Side-chain swaps in a minibinder against a Streptomyces DUF6879 protein

The target is a DUF6879 family protein from Streptomyces, possibly a single domain of it: MIGTKEFGHRKTFEHSAWHLETRRGYASDREDPGYAEFLANGTAPCDLDSEWCVNIRRQTQDGKYVGRVRVVDSPPTEGQLFLLSYARCSAATGEDVRNLWREDAERLRMPAQDFWLFDSRLVAVLRFDDKDTFQDVEIITEPAEVLRYR

The starting minibinder has the sequence: MRRSYEKLIRGYPVEIFDEDDDELEASVEDDDGRRYYAKAYDKDDGRFTIQLYRVNDKDPDKKDFLMAAFFENASLDEVLDFALSFFRFLLRR

Co-folded model of the target and the binder:
Amino acid sequence: MIGTKEFGHRKTFEHSAWHLETRRGYASDREDPGYAEFLANGTAPCDLDSEWCVNIRRQTQDGKYVGRVRVVDSPPTEGQLFLLSYARCSAATGEDVRNLWREDAERLRMPAQDFWLFDSRLVAVLRFDDKDTFQDVEIITEPAEVLRYR
Amino acid sequence: MRRSYEKLIRGYPVEIFDEDDDELEASVEDDDGRRYYAKAYDKDDGRFTIQLYRVNDKDPDKKDFLMAAFFENASLDEVLDFALSFFRFLLRR
């Protein structure tokens, strides 16, 4: 299983990075201490000194684009509500977070898998099991294949 | 024309104020007297910004922000359904 250390493109891209989140929930979120706090207090904690927030803030302050499109169900799942509450923290880093209803994502024929697109030329497709646990990453650099994700 | 009405969420009366196309405000009070608000407004052609907050218990001029979200291609009805879903979650505690 590939860990986040092997997924270093989120730190080394030159101009742009964005990703698509398509799942109804993520196992790693449910294991995060912030999830329990969200369930108890109604808001996800926001730690701007976290490694994620520090990295994204550095990238956007350098003038790079970081974006996220999140597919949201109607009604939203508990996991999706957590992510939406946390997104206020992500927005403070300069990340461009946009939400899209699942029906609209299907009409636009968006890919059904989560992925990152770096510099419009490298795709990292994220694979999850049926319990929403991250498994591995497939890297795609062939231009014709990359265009399918653009 | 502004419309004002109520819906019951988990037995709590949620007051809803909307304009036909641009703005929504909804509020509810829980058993502890905490008041929650959702405010949404159309930024541009169906791209809604929605904010949820809770009035601070000790200072009514302060707000504890619970969520802020930016939706693409949304209608006011969809944004309202989202806000009510979040209230349903908040009131279960």

Every structure and every effect on binding described here is a computational prediction, and none has been measured.

The first trial swaps Phe86 to Tyr in the binder's helix, which seems to enhance predicted affinity greatly. Both rings rest against target Leu81, but tyrosine adds a hydrogen bond to the backbone of target Gly42. Binder Phe82 and Phe89 also gain contacts with this patch, while binder Leu66 loses a backbone hydrogen bond to target Ser85. The hydroxyl probably anchors the helix without sacrificing aromatic packing. This variant becomes the current lead.

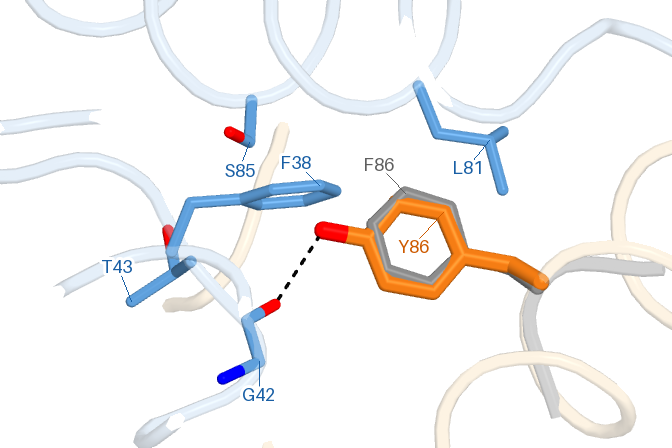
Phe86 to Tyr, with the old side chain in gray, the new one in orange, and target residues including Gly42 and Leu81 in blue. The close-ups each come from a single predicted structure, whose polar contacts are dashed; some don't hold up in repeat predictions, and the text doesn't count them.

For Ala68 to Thr with Phe70 to Ile, predicted binding is higher. Both lie in the binder's sixth strand, where threonine, like alanine, only grazes target Leu84 and Arg88. Isoleucine keeps the backbone hydrogen bonds to target Asn99 and adds packing against target Arg98. Beta-branched residues suit strands and may steady this pairing, although neither swap can be credited alone. Both are carried forward.

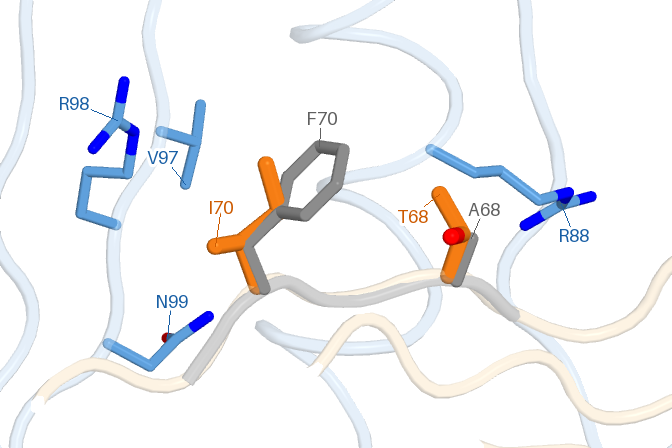
Ala68 to Thr and Phe70 to Ile, beside target Arg88, Val97, Arg98 and Asn99.

The variant with Arg54 to Asn and Met67 to Leu is predicted to bind about as tightly as the current lead. In the fifth strand, asparagine gives up arginine's hydrogen bond to the backbone of target Asn41. In the sixth, leucine lies against target Leu84 and Ser85 as methionine does, suggesting that a similarly bulky hydrophobic residue can serve. Neither swap is kept.

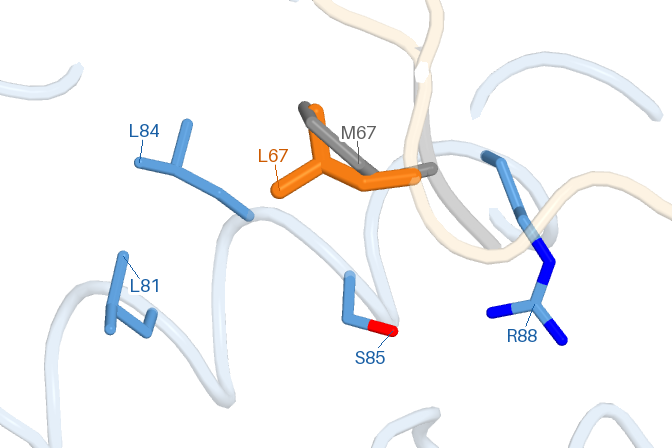
Met67 to Leu, with target Leu81, Leu84, Ser85 and Arg88.

Binding is next computed for Leu66 to Val with Met67 to Asn, which hurts it severely. Valine loses leucine's packing and backbone hydrogen bond with target Thr43, bonding to target Ser85 instead. Asparagine still meets target Leu84 but no longer packs against Ser85. Shortening one side chain and placing an amide against a hydrophobic neighbor could each be costly, and the pair is discarded.

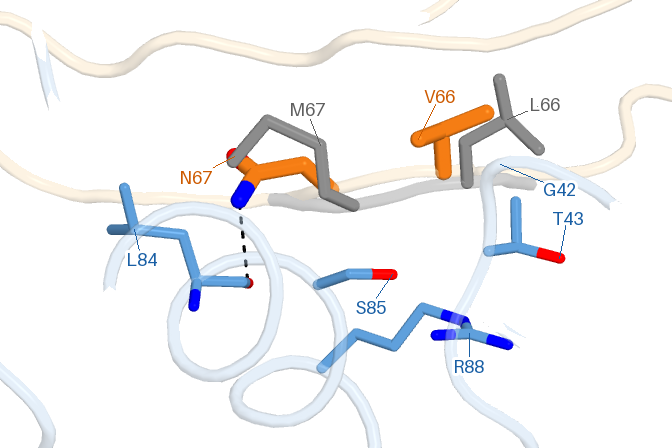
Leu66 to Val and Met67 to Asn, near target Thr43, Leu84 and Ser85.

Following Arg47 to Glu and Phe65 to Leu, modelled affinity increases over the current lead. Binder Arg47, in the fifth strand, holds a positive charge near target Arg98, and glutamate turns that likely repulsion into a salt bridge. In the sixth strand, leucine packs against target Arg88 and makes a backbone hydrogen bond to it, where phenylalanine hardly makes contact. Either change may explain the gain, and both enter the current lead.

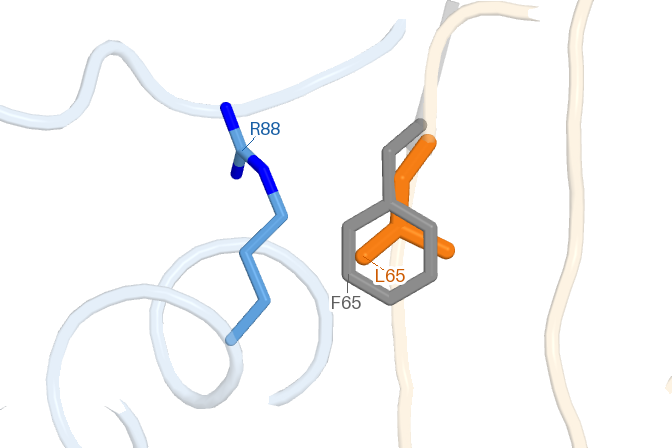
Phe65 to Leu, next to target Arg88.

Phe82 to Pro seems to diminish predicted affinity. From the binder's helix, phenylalanine spans target Pro76, Leu81, Leu84 and Trp101, whereas proline reaches neither leucine. Hydrogen bonds to target Asp104 and Trp101 also disappear elsewhere. Proline probably underfills this hydrophobic site and may distort the helix, so Phe82 stays.

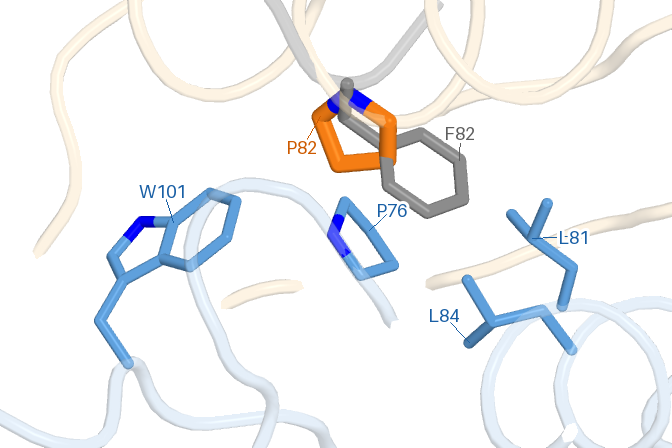
Phe82 to Pro, among target Pro76, Leu81, Leu84 and Trp101.

For Arg93 to Gln, computed binding is steady. This terminal binder residue has no stable partner as arginine, and as glutamine it merely brushes the target from Phe38 to Gly42. The salt bridge from binder Arg92 to target Glu78 lapses without evident cost. The current lead is unchanged.

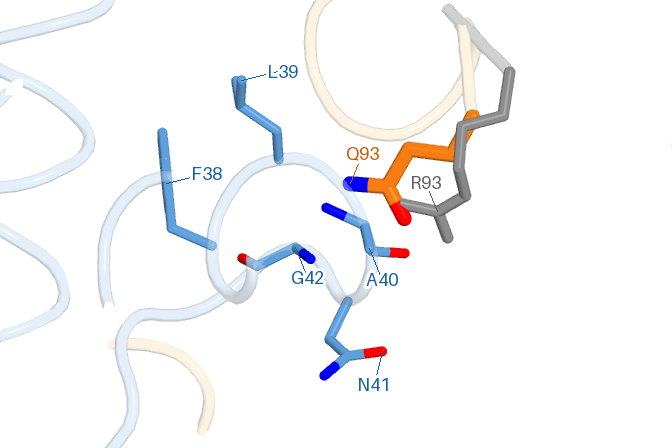
Arg93 to Gln, alongside target Phe38 through Gly42.

The variant with Arg54 to Glu and Ala69 to Arg is expected to bind far less tightly than the current lead, and is dropped. Binder Arg54 normally bonds to the backbone of target Asn41, and Ala69, in the sixth strand, lightly touches target Leu84 and Asn99. The variant cannot be placed reliably on the target, so its contacts offer no explanation. Arginine may be too large for the space at position 69, but the charge reversal at 54 could also contribute.

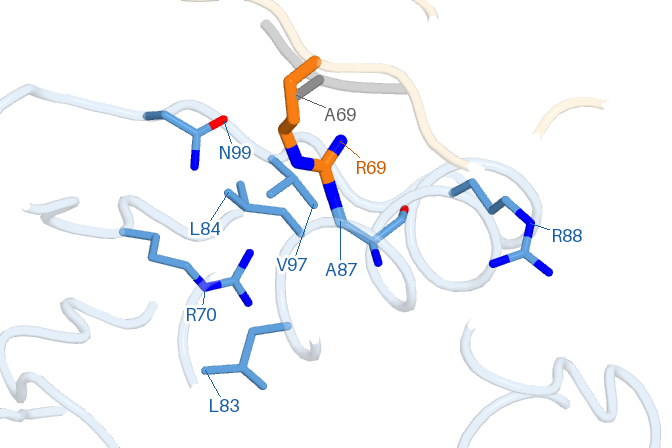
Ala69 to Arg, with target residues including Leu84, Ala87 and Asn99.

Binding is modelled for Glu78 to Ser with Arg93 to Gln, which neither helps nor hurts. At position 78 of the binder's helix, serine preserves both the hydrogen bond and the packing with target Trp101, so a negative charge appears unnecessary. Binder position 93 remains without a lasting contact. Neither swap is adopted.

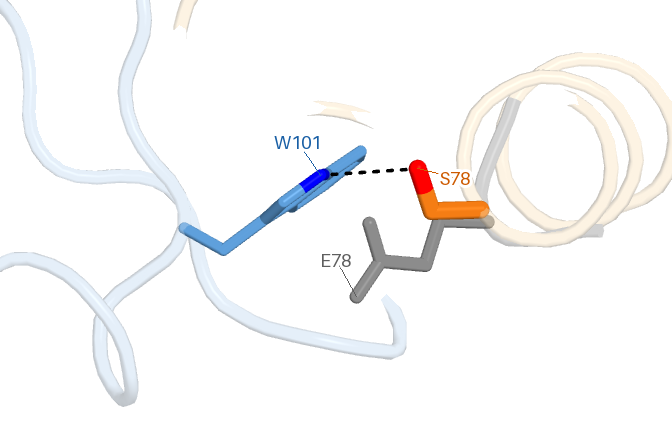
Binder Glu78 to Ser, beside target Trp101.

After Met67 to Ala and Glu72 to Leu, both in the sixth strand, predicted affinity decreases. Alanine still touches target Ser85, though with much less side chain to offer. Leucine retains the packing with target Arg98 and the backbone pairing with target Asn99, but cannot form glutamate's salt bridge to Arg98. This trial alone cannot apportion the loss, and the current lead stands.

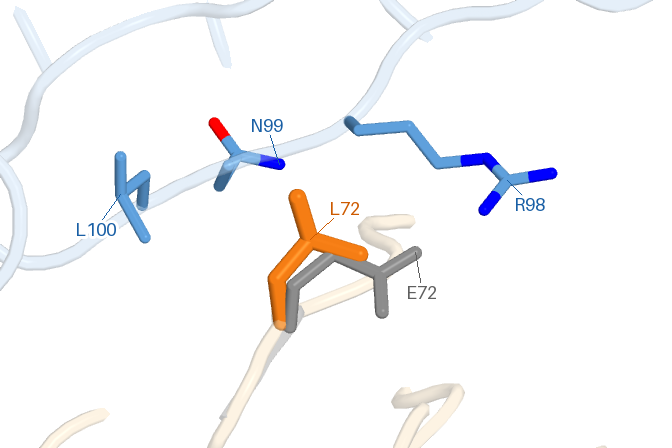
Glu72 to Leu, with target Arg98, Asn99 and Leu100.

Ala74 to Ser with Glu78 to Ser seems to leave predicted affinity intact. In the binder loop before the helix, alanine scarcely meets target Trp101, while Ser74 hydrogen-bonds to it. Binder Ser78 keeps its packing on that ring but here lacks the hydrogen bond. One polar partner appears to replace another, and the swaps are not retained.

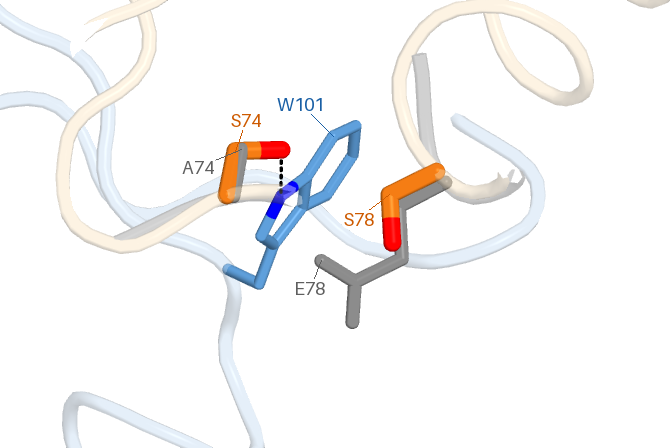
Binder Ala74 to Ser and Glu78 to Ser, near target Trp101.

For Met67 to Ala alone, modelled binding is lower. Contact with target Ser85 persists, so the local contacts say little about the drop. Elsewhere, new hydrogen bonds form to that serine, but binder Phe71 leaves target Val72, and binder Asn73 and Glu78 lose their hydrogen bonds to target Asp104 and Trp101. Methionine's bulk may help seat the whole strand, and it remains in place.

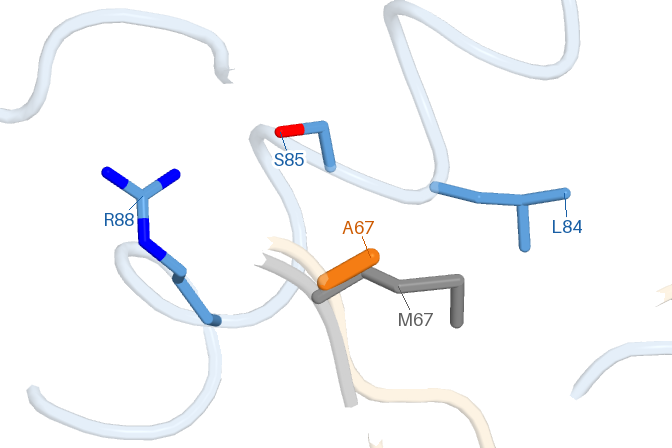
Met67 to Ala, with target Leu84, Ser85 and Arg88.

The variant with only Glu72 to Leu is predicted to bind about as tightly as the current lead. The salt bridge to target Arg98 is lost again, while the packing and backbone pairing survive. That bridge therefore looks dispensable, pointing to Met67 to Ala as the main cost when the two were combined. The current lead keeps Glu72.

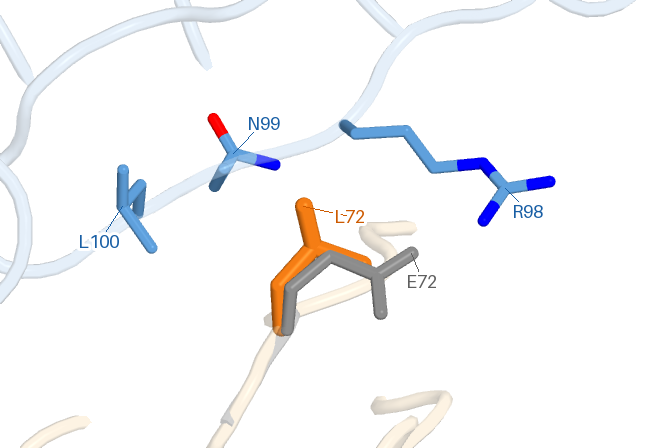
Glu72 to Leu, beside target Arg98, Asn99 and Leu100.

Binding is computed for Met67 to Ala with Phe82 to Pro, which hurts it, as each swap does separately. Of phenylalanine's partners, proline retains only target Trp101. Alanine touches target Leu84 as well as Ser85, and binder Thr68 gains contacts with target Leu84 and Ala87, but these apparently cannot replace the larger side chains. The pair is set aside.

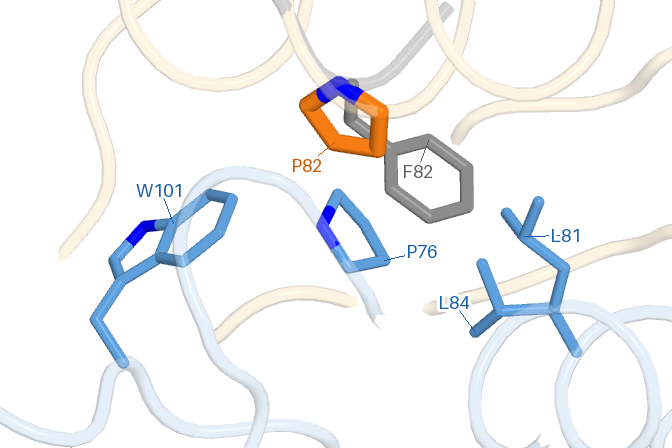
Phe82 to Pro, with target Pro76, Leu81, Leu84 and Trp101.

Following Glu72 to Leu and Ser85 to Ala, expected affinity is maintained. Leucine again keeps its contacts apart from the salt bridge. At position 85 of the binder's helix, alanine rests on target Pro76 just as serine does, suggesting that the hydroxyl adds little. The current lead stays as it is.

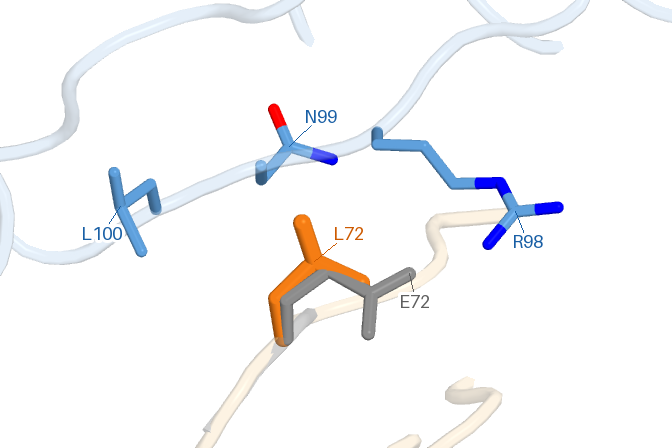
Glu72 to Leu, near target Arg98, Asn99 and Leu100.

Arg92 to Ser with Arg93 to Gln seems to leave computed affinity intact. Serine removes the salt bridge from the end of the binder's helix to target Glu78, and glutamine, replacing an unengaged arginine, only skims target Leu39 and Ala40. These terminal charges appear to matter little, and neither swap is taken up.

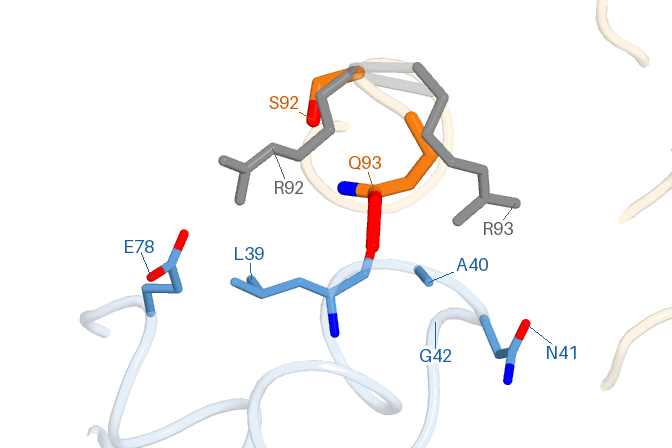
Arg92 to Ser and Arg93 to Gln, with target residues including Leu39, Ala40 and Glu78.

The best design overall is the lead from the fifth trial, which carries Arg47 to Glu, Phe65 to Leu, Ala68 to Thr, Phe70 to Ile and Phe86 to Tyr. It is predicted to bind far better than the starting design, through a confidently modelled interface, and its sequence is: MRRSYEKLIRGYPVEIFDEDDDELEASVEDDDGRRYYAKAYDKDDGEFTIQLYRVNDKDPDKKDLLMTAIFENASLDEVLDFALSYFRFLLRR

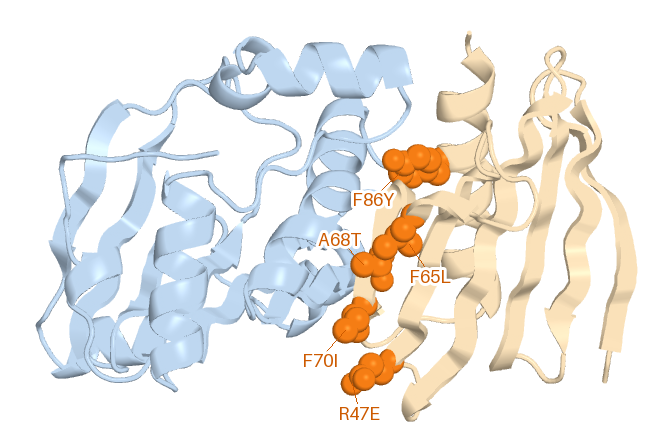
The final complex, with the target in pale blue, the binder in pale orange and the side chains that differ from the start as orange spheres.

The predictions favor a binder that pairs a strand with the backbone of target Asn99 and lays a helix across the hydrophobic surface around target Leu81, Leu84 and Trp101. On the binder's helix, they favor large aromatic residues: Phe82, which spans that surface, and Tyr86, whose added bond to target Gly42 accompanies the clearest single gain. Binder Phe71 and Phe89 also pack broadly, though neither is varied.

Along the binder's strands, the predictions favor a bulky hydrophobic residue at 67, either methionine or leucine. They also favor Thr68 with Ile70, and Leu65 with an acidic residue at 47 facing target Arg98, each supported only as a pair. The binder's charges at 72, 78, 92 and 93 appear replaceable. The changes to avoid, on this computed evidence, are proline at 82, alanine at 67, Val66 with Asn67, and Glu54 with Arg69.